The starting design was an antibody Fv, a heavy and a light variable domain, set against a bacterial MoaD/ThiS family protein. It lay across the target's C-terminal tail and the strands and loops beside it. The structures and outcomes described here all come from prediction, and none was measured.

The target: MAKVIIPFPLRKYAGNRREVIIDGDNLKETMELLLRQYPGLETINHDSALLSIFINNRLIRTGSEKWDTFILNNEDEIALIIPIAGG

The starting design: VH: QVQLVQSGAEVKKPGSSVKVSCKASGGDFRKMGISWVRQAPGQGLEWMGSILRIFGLTNYAQKFQGRVTITADESTSTAYMELSSLRSEDTAVYYCARLDKFAFDHWGQGTLVTVSS VL: DIQMTQSPSSVSASVGDRVTITCRASQGVNELLNWYQQKPGKAPKLLIYAADELESGVPSRFSGSGSGTDFTLTISSLQPEDFATYYCQQTMSSFTFGQGTKVEIK

Folding the sequences together gives this model.
Amino acid sequence: MAKVIIPFPLRKYAGNRREVIIDGDNLKETMELLLRQYPGLETINHDSALLSIFINNRLIRTGSEKWDTFILNNEDEIALIIPIAGG
Amino acid sequence: QVQLVQSGAEVKKPGSSVKVSCKASGGDFRKMGISWVRQAPGQGLEWMGSILRIFGLTNYAQKFQGRVTITADESTSTAYMELSSLRSEDTAVYYCARLDKFAFDHWGQGTLVTVSS
Amino acid sequence: DIQMTQSPSSVSASVGDRVTITCRASQGVNELLNWYQQKPGKAPKLLIYAADELESGVPSRFSGSGSGTDFTLTISSLQPEDFATYYCQQTMSSFTFGQGTKVEIK
Repeated sequence: MAKVIIPFPLRKYAGNRREVIIDGDNLKETMELLLRQYPGLETINHDSALLSIFINNRLIRTGSEKWDTFILNNEDEIALIIPIAGG
Repeated sequence: QVQLVQSGAEVKKPGSSVKVSCKASGGDFRKMGISWVRQAPGQGLEWMGSILRIFGLTNYAQKFQGRVTITADESTSTAYMELSSLRSEDTAVYYCARLDKFAFDHWGQGTLVTVSS
Repeated sequence: DIQMTQSPSSVSASVGDRVTITCRASQGVNELLNWYQQKPGKAPKLLIYAADELESGVPSRFSGSGSGTDFTLTISSLQPEDFATYYCQQTMSSFTFGQGTKVEIK
């Protein structure tokens, strides 16, 4: 199970939650399951160029076509970062 | 390929406002992040704010909060930056830039705004 | 805002020299650090993004390194066309730029 940290501007599409727990085996499956639970997050599939993904504070530098290569363990942390969302 | 073309140079008086346009071509404007950066004569680069239309987000640097308004018109693929209450310190070249993967990978040509009485 | 401090403010170097420019963030920015080149009268040009990723079309003599708070741009063998001012930029929170480093060719 991985913890997905939702950037502030997208929390309105994720039940106003800062983080959600998703039981996926890799990054690709986890992102797909996240979108099934919170369809309002659809923009993260359309524009990965404006969304950065970190696993345990390490930047994912590949496109979505290689997300199945990132195997997730229990307690792994996936941070979704939108430019300009910081404060 | 993406191109950003800005409006022409302007001369303004203190206390007035300026609105600079940035027309985008060669990409999907709806999915572009557009940022505004200024550079005073002999000075460095200063981020003013950005608009990400796909996320419905506009964010401004704290220094410009309350004086800057960034908007976009999807029908004309044009972003705008308006700076109000101008003073001489606002004399600068104003750039628009496309935000991609947390980087500004395409820049407009710049718009000189001169504020003088 | 995260402050970015570049060092040195300027450097005068010969063609073929190795030039190193550093950038320090006031707080951690992970790998979210870019480098730009700006020539007089021109818009900035992206050189490096995500600390060490070379932008398409940028010569391989440019490289970036670092993470967290300390970052380095290196020009391995300075060329006449590398006369410019170089800026770092963090993109973790806002988009603050360093103050710039002017590289002058002798």

Residues are numbered sequentially along each chain, not by an antibody scheme. Heavy CDR-H2 covered a largely hydrophobic patch, with heavy F55 against the target's L10, T43, L50 and I82. Heavy L99 and light F95 met the target's P83 near the tail, while light D52 and E53 formed salt bridges with its R61. This design was the first baseline, the running best on which each trial was built.

Trial 1 made heavy L57->T/light E31->V. The leucine, in CDR-H2, had packed on the target's P9, and the glutamate, in CDR-L1, had hydrogen bonded to the backbone of the target's L59. The variant scored level with the baseline and was not kept. Threonine still reached P9, valine packed on L59, and light N30 gained hydrogen bonds to the target's N57, while heavy S50 lost touch with the target's I84. Gains and losses may simply have cancelled.

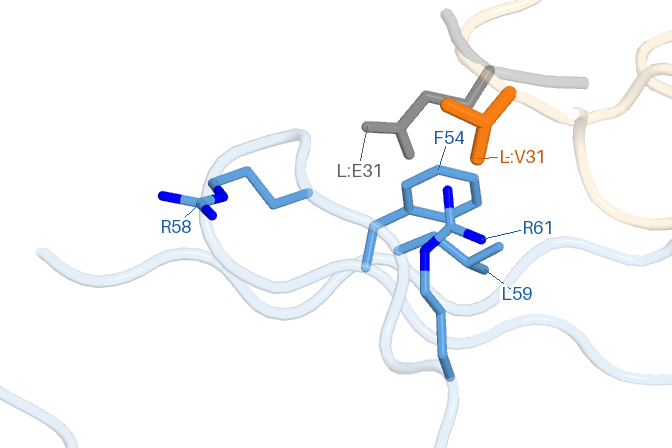
Light E31->V near the target's F54, R58, L59 and R61, with the old side chain in gray, the new one in orange and target residues in blue. Here and below, any dashes link polar atoms that lie close in one sampled model; the text follows the consensus of the predictions, so the two can differ.

Trial 2 combined heavy K101->D/light N30->F. The lysine, in CDR-H3, had shared a backbone-to-backbone hydrogen bond with the target's A49, and the asparagine had only grazed the target's F54 and N57. The predicted effect was negative, and the variant could not be placed on the target with confidence. A backbone bond does not require lysine, so the old contacts offer little explanation, though either the reversed charge or the bulky ring could have disturbed a loop.

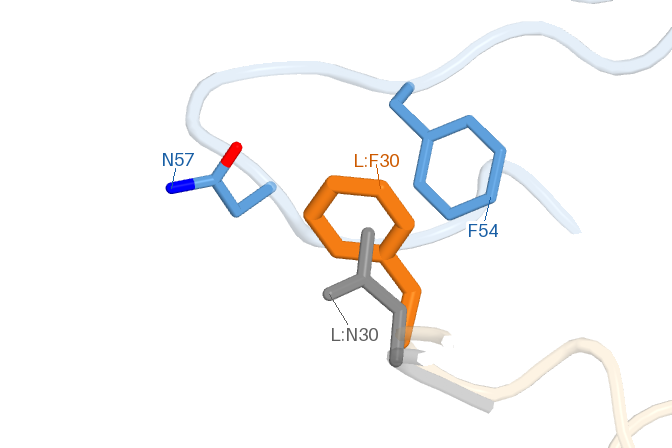
Light N30->F beside the target's F54 and N57.

In trial 3 the mutations were heavy L52->T/heavy L99->I/light E53->D/light F95->M. Heavy L52 had rested on the target's L50 and I84, heavy L99 on its L50 and P83, and light F95 on its P83 and I84. Light E53 had paired with the target's R61. This set scored below the baseline and gave no reliable binding pose. Reshaping three hydrophobic side chains around one patch plausibly loosened the packing, but no single mutation can be blamed.

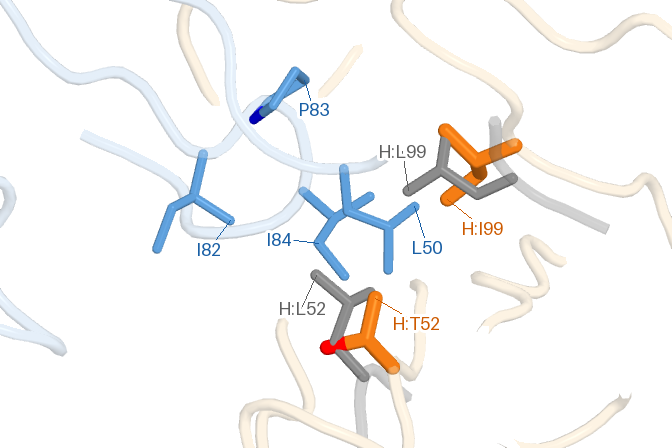
Heavy L52->T/heavy L99->I with the target's L50, I82, P83 and I84.

Trial 4 tried heavy N59->D/light D52->Q. The asparagine, in CDR-H2, had packed on the target's I84 and hydrogen bonded to its backbone, and the aspartate, in CDR-L2, had made a salt bridge with the target's R61. The pair scored above the baseline and replaced it. Heavy D59 now packed on the target's I84 and A85 and bonded to the A85 backbone, while light Q52 lay against R61. Heavy S50, heavy L52 and light F95 all let go of I84, suggesting that the tail had shifted. A carboxylate is a good acceptor for exposed backbone NH groups, which may explain the gain, although the glutamine could have contributed.

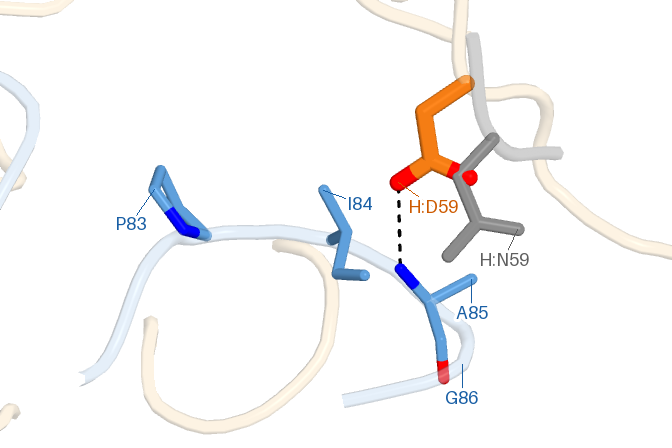
Heavy N59->D alongside the target's P83, I84, A85 and G86.

Trial 5 introduced heavy F55->I/light A50->D/light M92->Y/light S94->W. Heavy F55 had been sitting on the target's T43, L50 and I82. Light A50 had a backbone hydrogen bond to the target's R61, light M92 brushed its I81 and I84, and light S94 bonded to its A85 backbone. The predicted effect was strongly negative, with no dependable pose. Isoleucine may have underfilled the hydrophobic patch, or the larger light-chain residues may have crowded the interface.

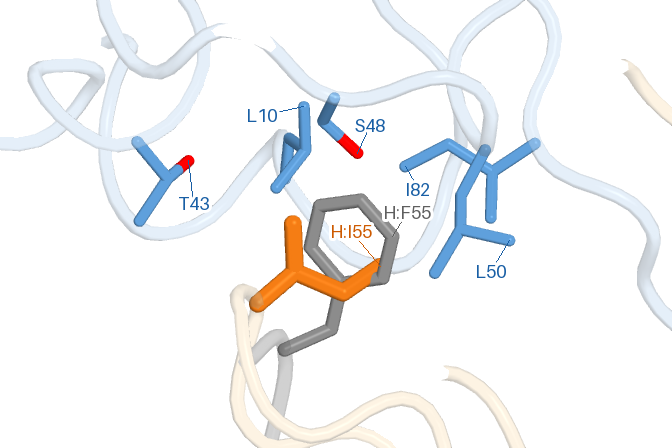
Heavy F55->I among the target's L10, T43, S48, L50 and I82.

For trial 6 the changes were heavy D59->L/heavy K101->M. The aspartate had held the target's tail at I84 and A85, and the lysine had its backbone bond to the target's A49. The result scored far below the baseline, and its placement was uncertain. Leucine is close to aspartate in size but its side chain cannot hydrogen bond, so it may have left the tail's backbone without a partner. The loss of the lysine's charge might also have mattered.

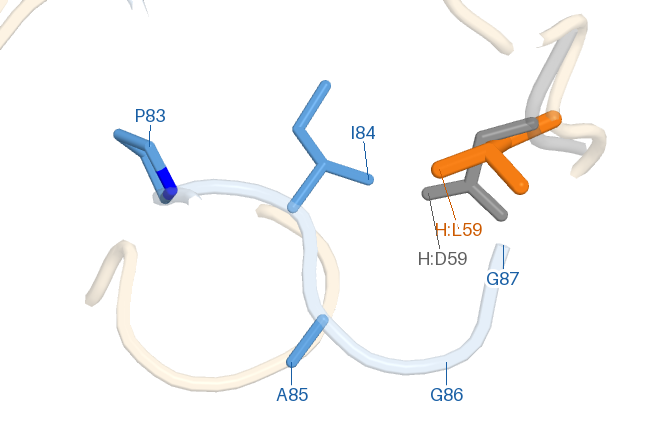
Heavy D59->L next to the target's tail, P83 through G87.

Trial 7 paired heavy K31->Y/heavy D100->N. The lysine, in CDR-H1, had hardly reached the target's L50, and the aspartate, in CDR-H3, had packed on the target's A49. The predicted effect was neutral, so the baseline stayed. Tyrosine packed on the target's H46 and hydrogen bonded to it, and heavy L52 regained the target's I84. However, the asparagine only skimmed A49, and heavy D59 lost its bond to the target's A85. New contacts at the rim apparently did no more than offset these losses.

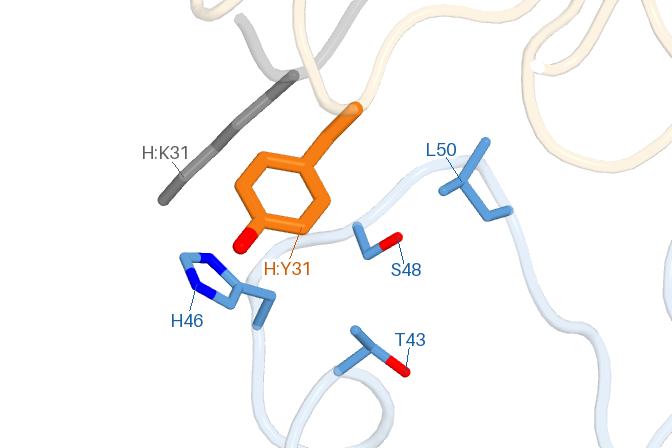
Heavy K31->Y with the target's T43, H46, S48 and L50.

Trial 8 tested heavy F55->W/heavy D100->H. The phenylalanine had covered the target's T43, L50 and I82, and the aspartate had leaned on its A49. The predicted effect was positive, and both mutations were carried forward. Tryptophan kept those three contacts, extended to the target's L10 and hydrogen bonded to the backbone of its L50, while histidine stayed on A49. An indole offers a broad hydrophobic face plus an NH donor, which seems to suit a greasy patch edged by polar groups. The contacts point toward the tryptophan, but it was not tested alone.

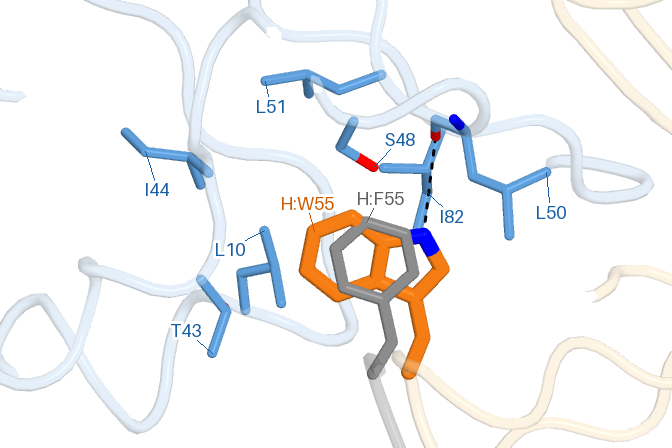
Heavy F55->W amid the target's L10, T43, I44, S48, L50, L51 and I82.

Next, trial 9 made heavy F102->M/light A50->D. The phenylalanine, in CDR-H3, had been nestled against the target's L51, S52, I81, I82 and P83, and the alanine, in CDR-L2, had its backbone bond to the target's R61. This variant scored far below the baseline and did not settle into a trustworthy pose. Flexible methionine may be a poor substitute for a flat ring that spans neighboring strands. Light A50->D had also appeared in trial 5, so it was equally suspect: an acid placed near an arginine still needs room to fit.

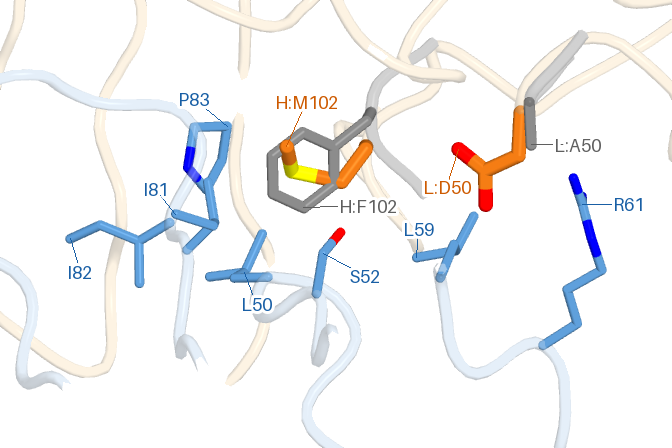
Heavy F102->M/light A50->D with the target's L50, S52, L59, R61, I81, I82 and P83.

Trial 10 brought together heavy D59->N/heavy F102->I. The aspartate had packed on the target's I84 and A85 and bonded to the A85 backbone, and the phenylalanine had occupied the site by the target's S52 and I81. The predicted effect was sharply negative, and the docking was unreliable. The starting design had docked with asparagine at heavy 59, so suspicion falls more on the missing ring, although the reversal may have cost something too.

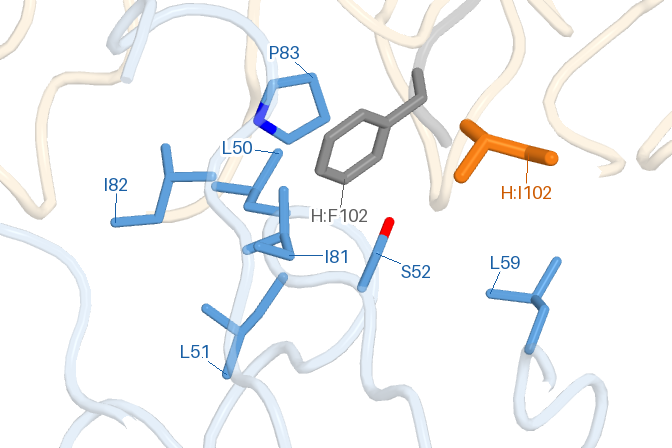
Heavy F102->I near the target's L50, L51, S52, L59, I81, I82 and P83.

In trial 11, heavy L52->P/light S93->L replaced a leucine that packed on the target's P83 and a CDR-L3 serine that hydrogen bonded to the backbone of its A85. The design scored well below the baseline, a large drop that left no clear pose. Proline restricts the backbone and could have distorted CDR-H2, which carries heavy W55, while leucine removed a hydroxyl that had helped hold the tail.

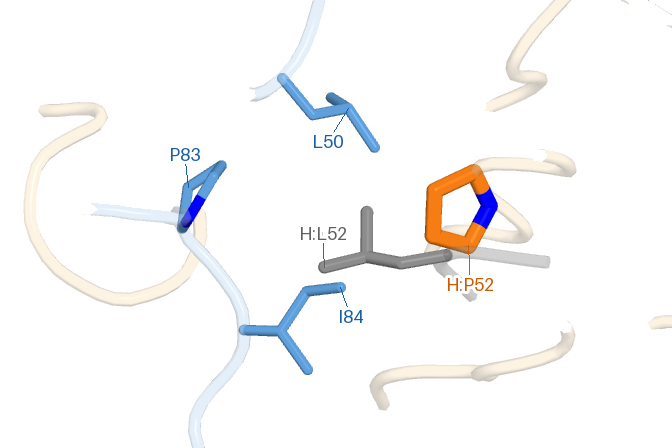
Heavy L52->P by the target's L50, P83 and I84.

Trial 12 applied heavy W55->H/light S94->I. The tryptophan had spanned the target's L10, T43, L50 and I82 and bonded to the L50 backbone, whereas the serine had made only glancing contact with the target's A85. The predicted effect was negative. Histidine left the patch, packing instead on the target's Y13 and bonding to the backbone of its G40. Isoleucine just brushed the target's P83, heavy K101 picked up packing on its A49, and heavy D59 stopped packing on its A85. The smaller, more polar ring probably could not replace the hydrophobic surface that tryptophan had buried.

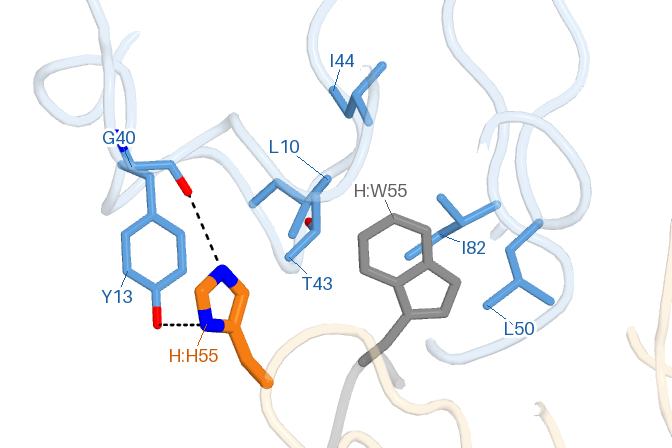
Heavy W55->H with the target's L10, Y13, G40, T43, I44, L50 and I82.

Trial 13 made light E31->V/light S94->A. In this baseline the glutamate formed salt bridges with the target's R58 and R61 and packed on its L59, and the serine lay loosely by the target's A85. The variant scored far above the baseline and took its place. Valine kept the L59 packing, light N30 gained a hydrogen bond to the backbone of the target's N57, and alanine lightly touched the target's A85 and G86. Exposed salt bridges are often worth little, and valine may have let CDR-L1 sit more snugly. Yet the same valine had brought no net gain in trial 1, so the alanine or the changed background may have mattered, or heavy L57->T may have masked a benefit there. The contacts do not account for the size of the gain.

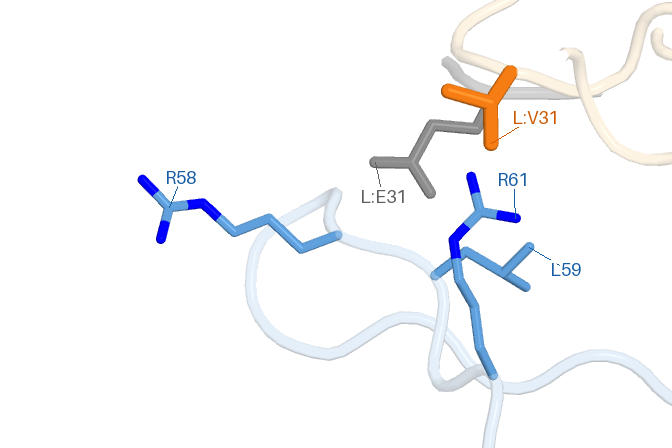
Light E31->V facing the target's R58, L59 and R61.

Trial 14 combined heavy M32->N/heavy A103->S/light E53->D/light F95->W. Heavy M32 had scarcely met the target's L50, and heavy A103 had no consistent target contact. Light E53 had a salt bridge to the target's R61, and light F95 packed on its P83. The predicted effect was positive, and all four joined the baseline. Light W95 now covered the target's A85 as well as P83, and light D53 preserved the salt bridge, while the two new heavy residues made little or no contact. Heavy K101 added hydrogen bonds to the backbone of the target's S48 and L51, and heavy F102 lost contact with L51. A wider ring against the tail is a plausible cause, though the heavy mutations might have helped by adjusting CDR-H3.

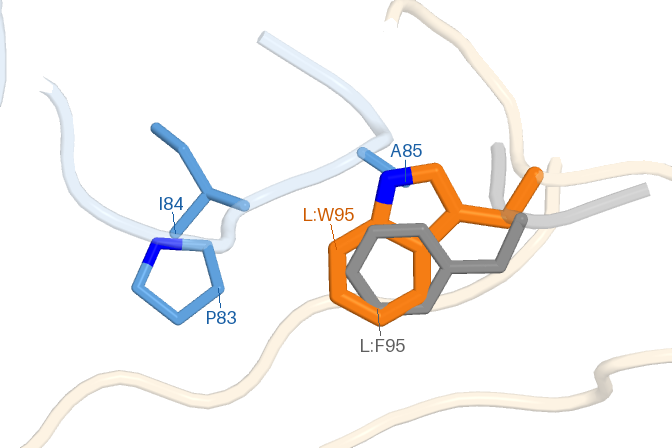
Light F95->W against the target's P83, I84 and A85.

Trial 15 tried heavy K31->R/heavy G33->K/heavy I54->K/heavy D59->F. Heavy K31 and G33 had been at the fringe of the target's L50, and heavy I54 had packed on its T43. Heavy D59 by now lay along the target's I84, A85 and G86, bonding to the backbone of the latter two. The variant scored far below the baseline, without a credible pose. Phenylalanine could not supply those bonds, and two added lysines put charge beside a hydrophobic patch, so either could explain the fall.

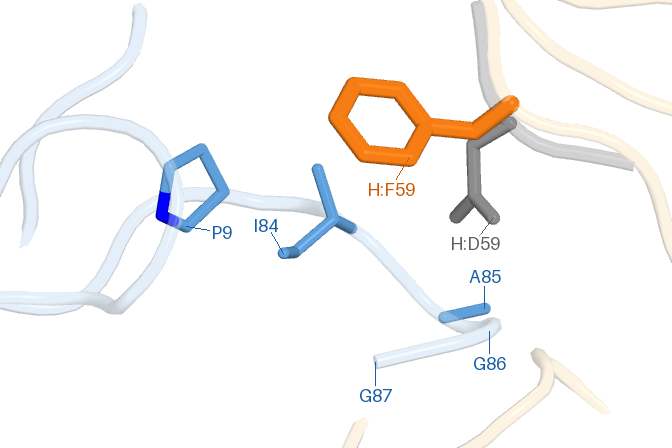
Heavy D59->F, with the variant laid onto the earlier design's pose, near the target's P9, I84, A85, G86 and G87.

The best design overall was the one from trial 14, which scored far above the start and had a confidently predicted interface. It carried heavy M32->N/F55->W/N59->D/D100->H/A103->S and light E31->V/D52->Q/E53->D/S94->A/F95->W.

Its sequence: VH: QVQLVQSGAEVKKPGSSVKVSCKASGGDFRKNGISWVRQAPGQGLEWMGSILRIWGLTDYAQKFQGRVTITADESTSTAYMELSSLRSEDTAVYYCARLHKFSFDHWGQGTLVTVSS VL: DIQMTQSPSSVSASVGDRVTITCRASQGVNVLLNWYQQKPGKAPKLLIYAAQDLESGVPSRFSGSGSGTDFTLTISSLQPEDFATYYCQQTMSAWTFGQGTKVEIK

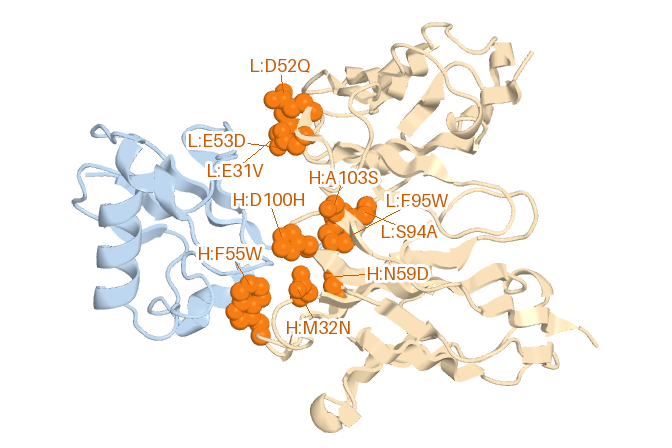
The whole final complex, with the target in pale blue, the binder in pale orange and side chains that differ from the start as orange spheres.

For this target, the predictions favor large aromatic side chains at three places: tryptophan at heavy 55 on the target's L10, T43, I44, L50 and I82, phenylalanine at heavy 102 against its S52 and I81 through P83, and tryptophan at light 95 on its P83 and A85. Leucines at heavy 52 and 99 complete the packing around P83. The tail's backbone appears to want a small polar partner, aspartate at heavy 59, with a small residue such as alanine at light 94. Lysine at heavy 101 serves the target's backbone at S48, A49 and L51. On the light side, the favored arrangement has asparagine at 30 by the target's N57, valine at 31 on its L59, and an acid at 53 for its R61, without needing every available salt bridge.

Mutations always came in groups, so the warnings are inferences. The predictions argue against shrinking the rings at heavy 55 and 102 or trading them for aliphatic chains, and against hydrophobic residues at heavy 59, proline at heavy 52, aspartate at light 50, bulk at light 93 or 94, and extra charge beside the hydrophobic patch.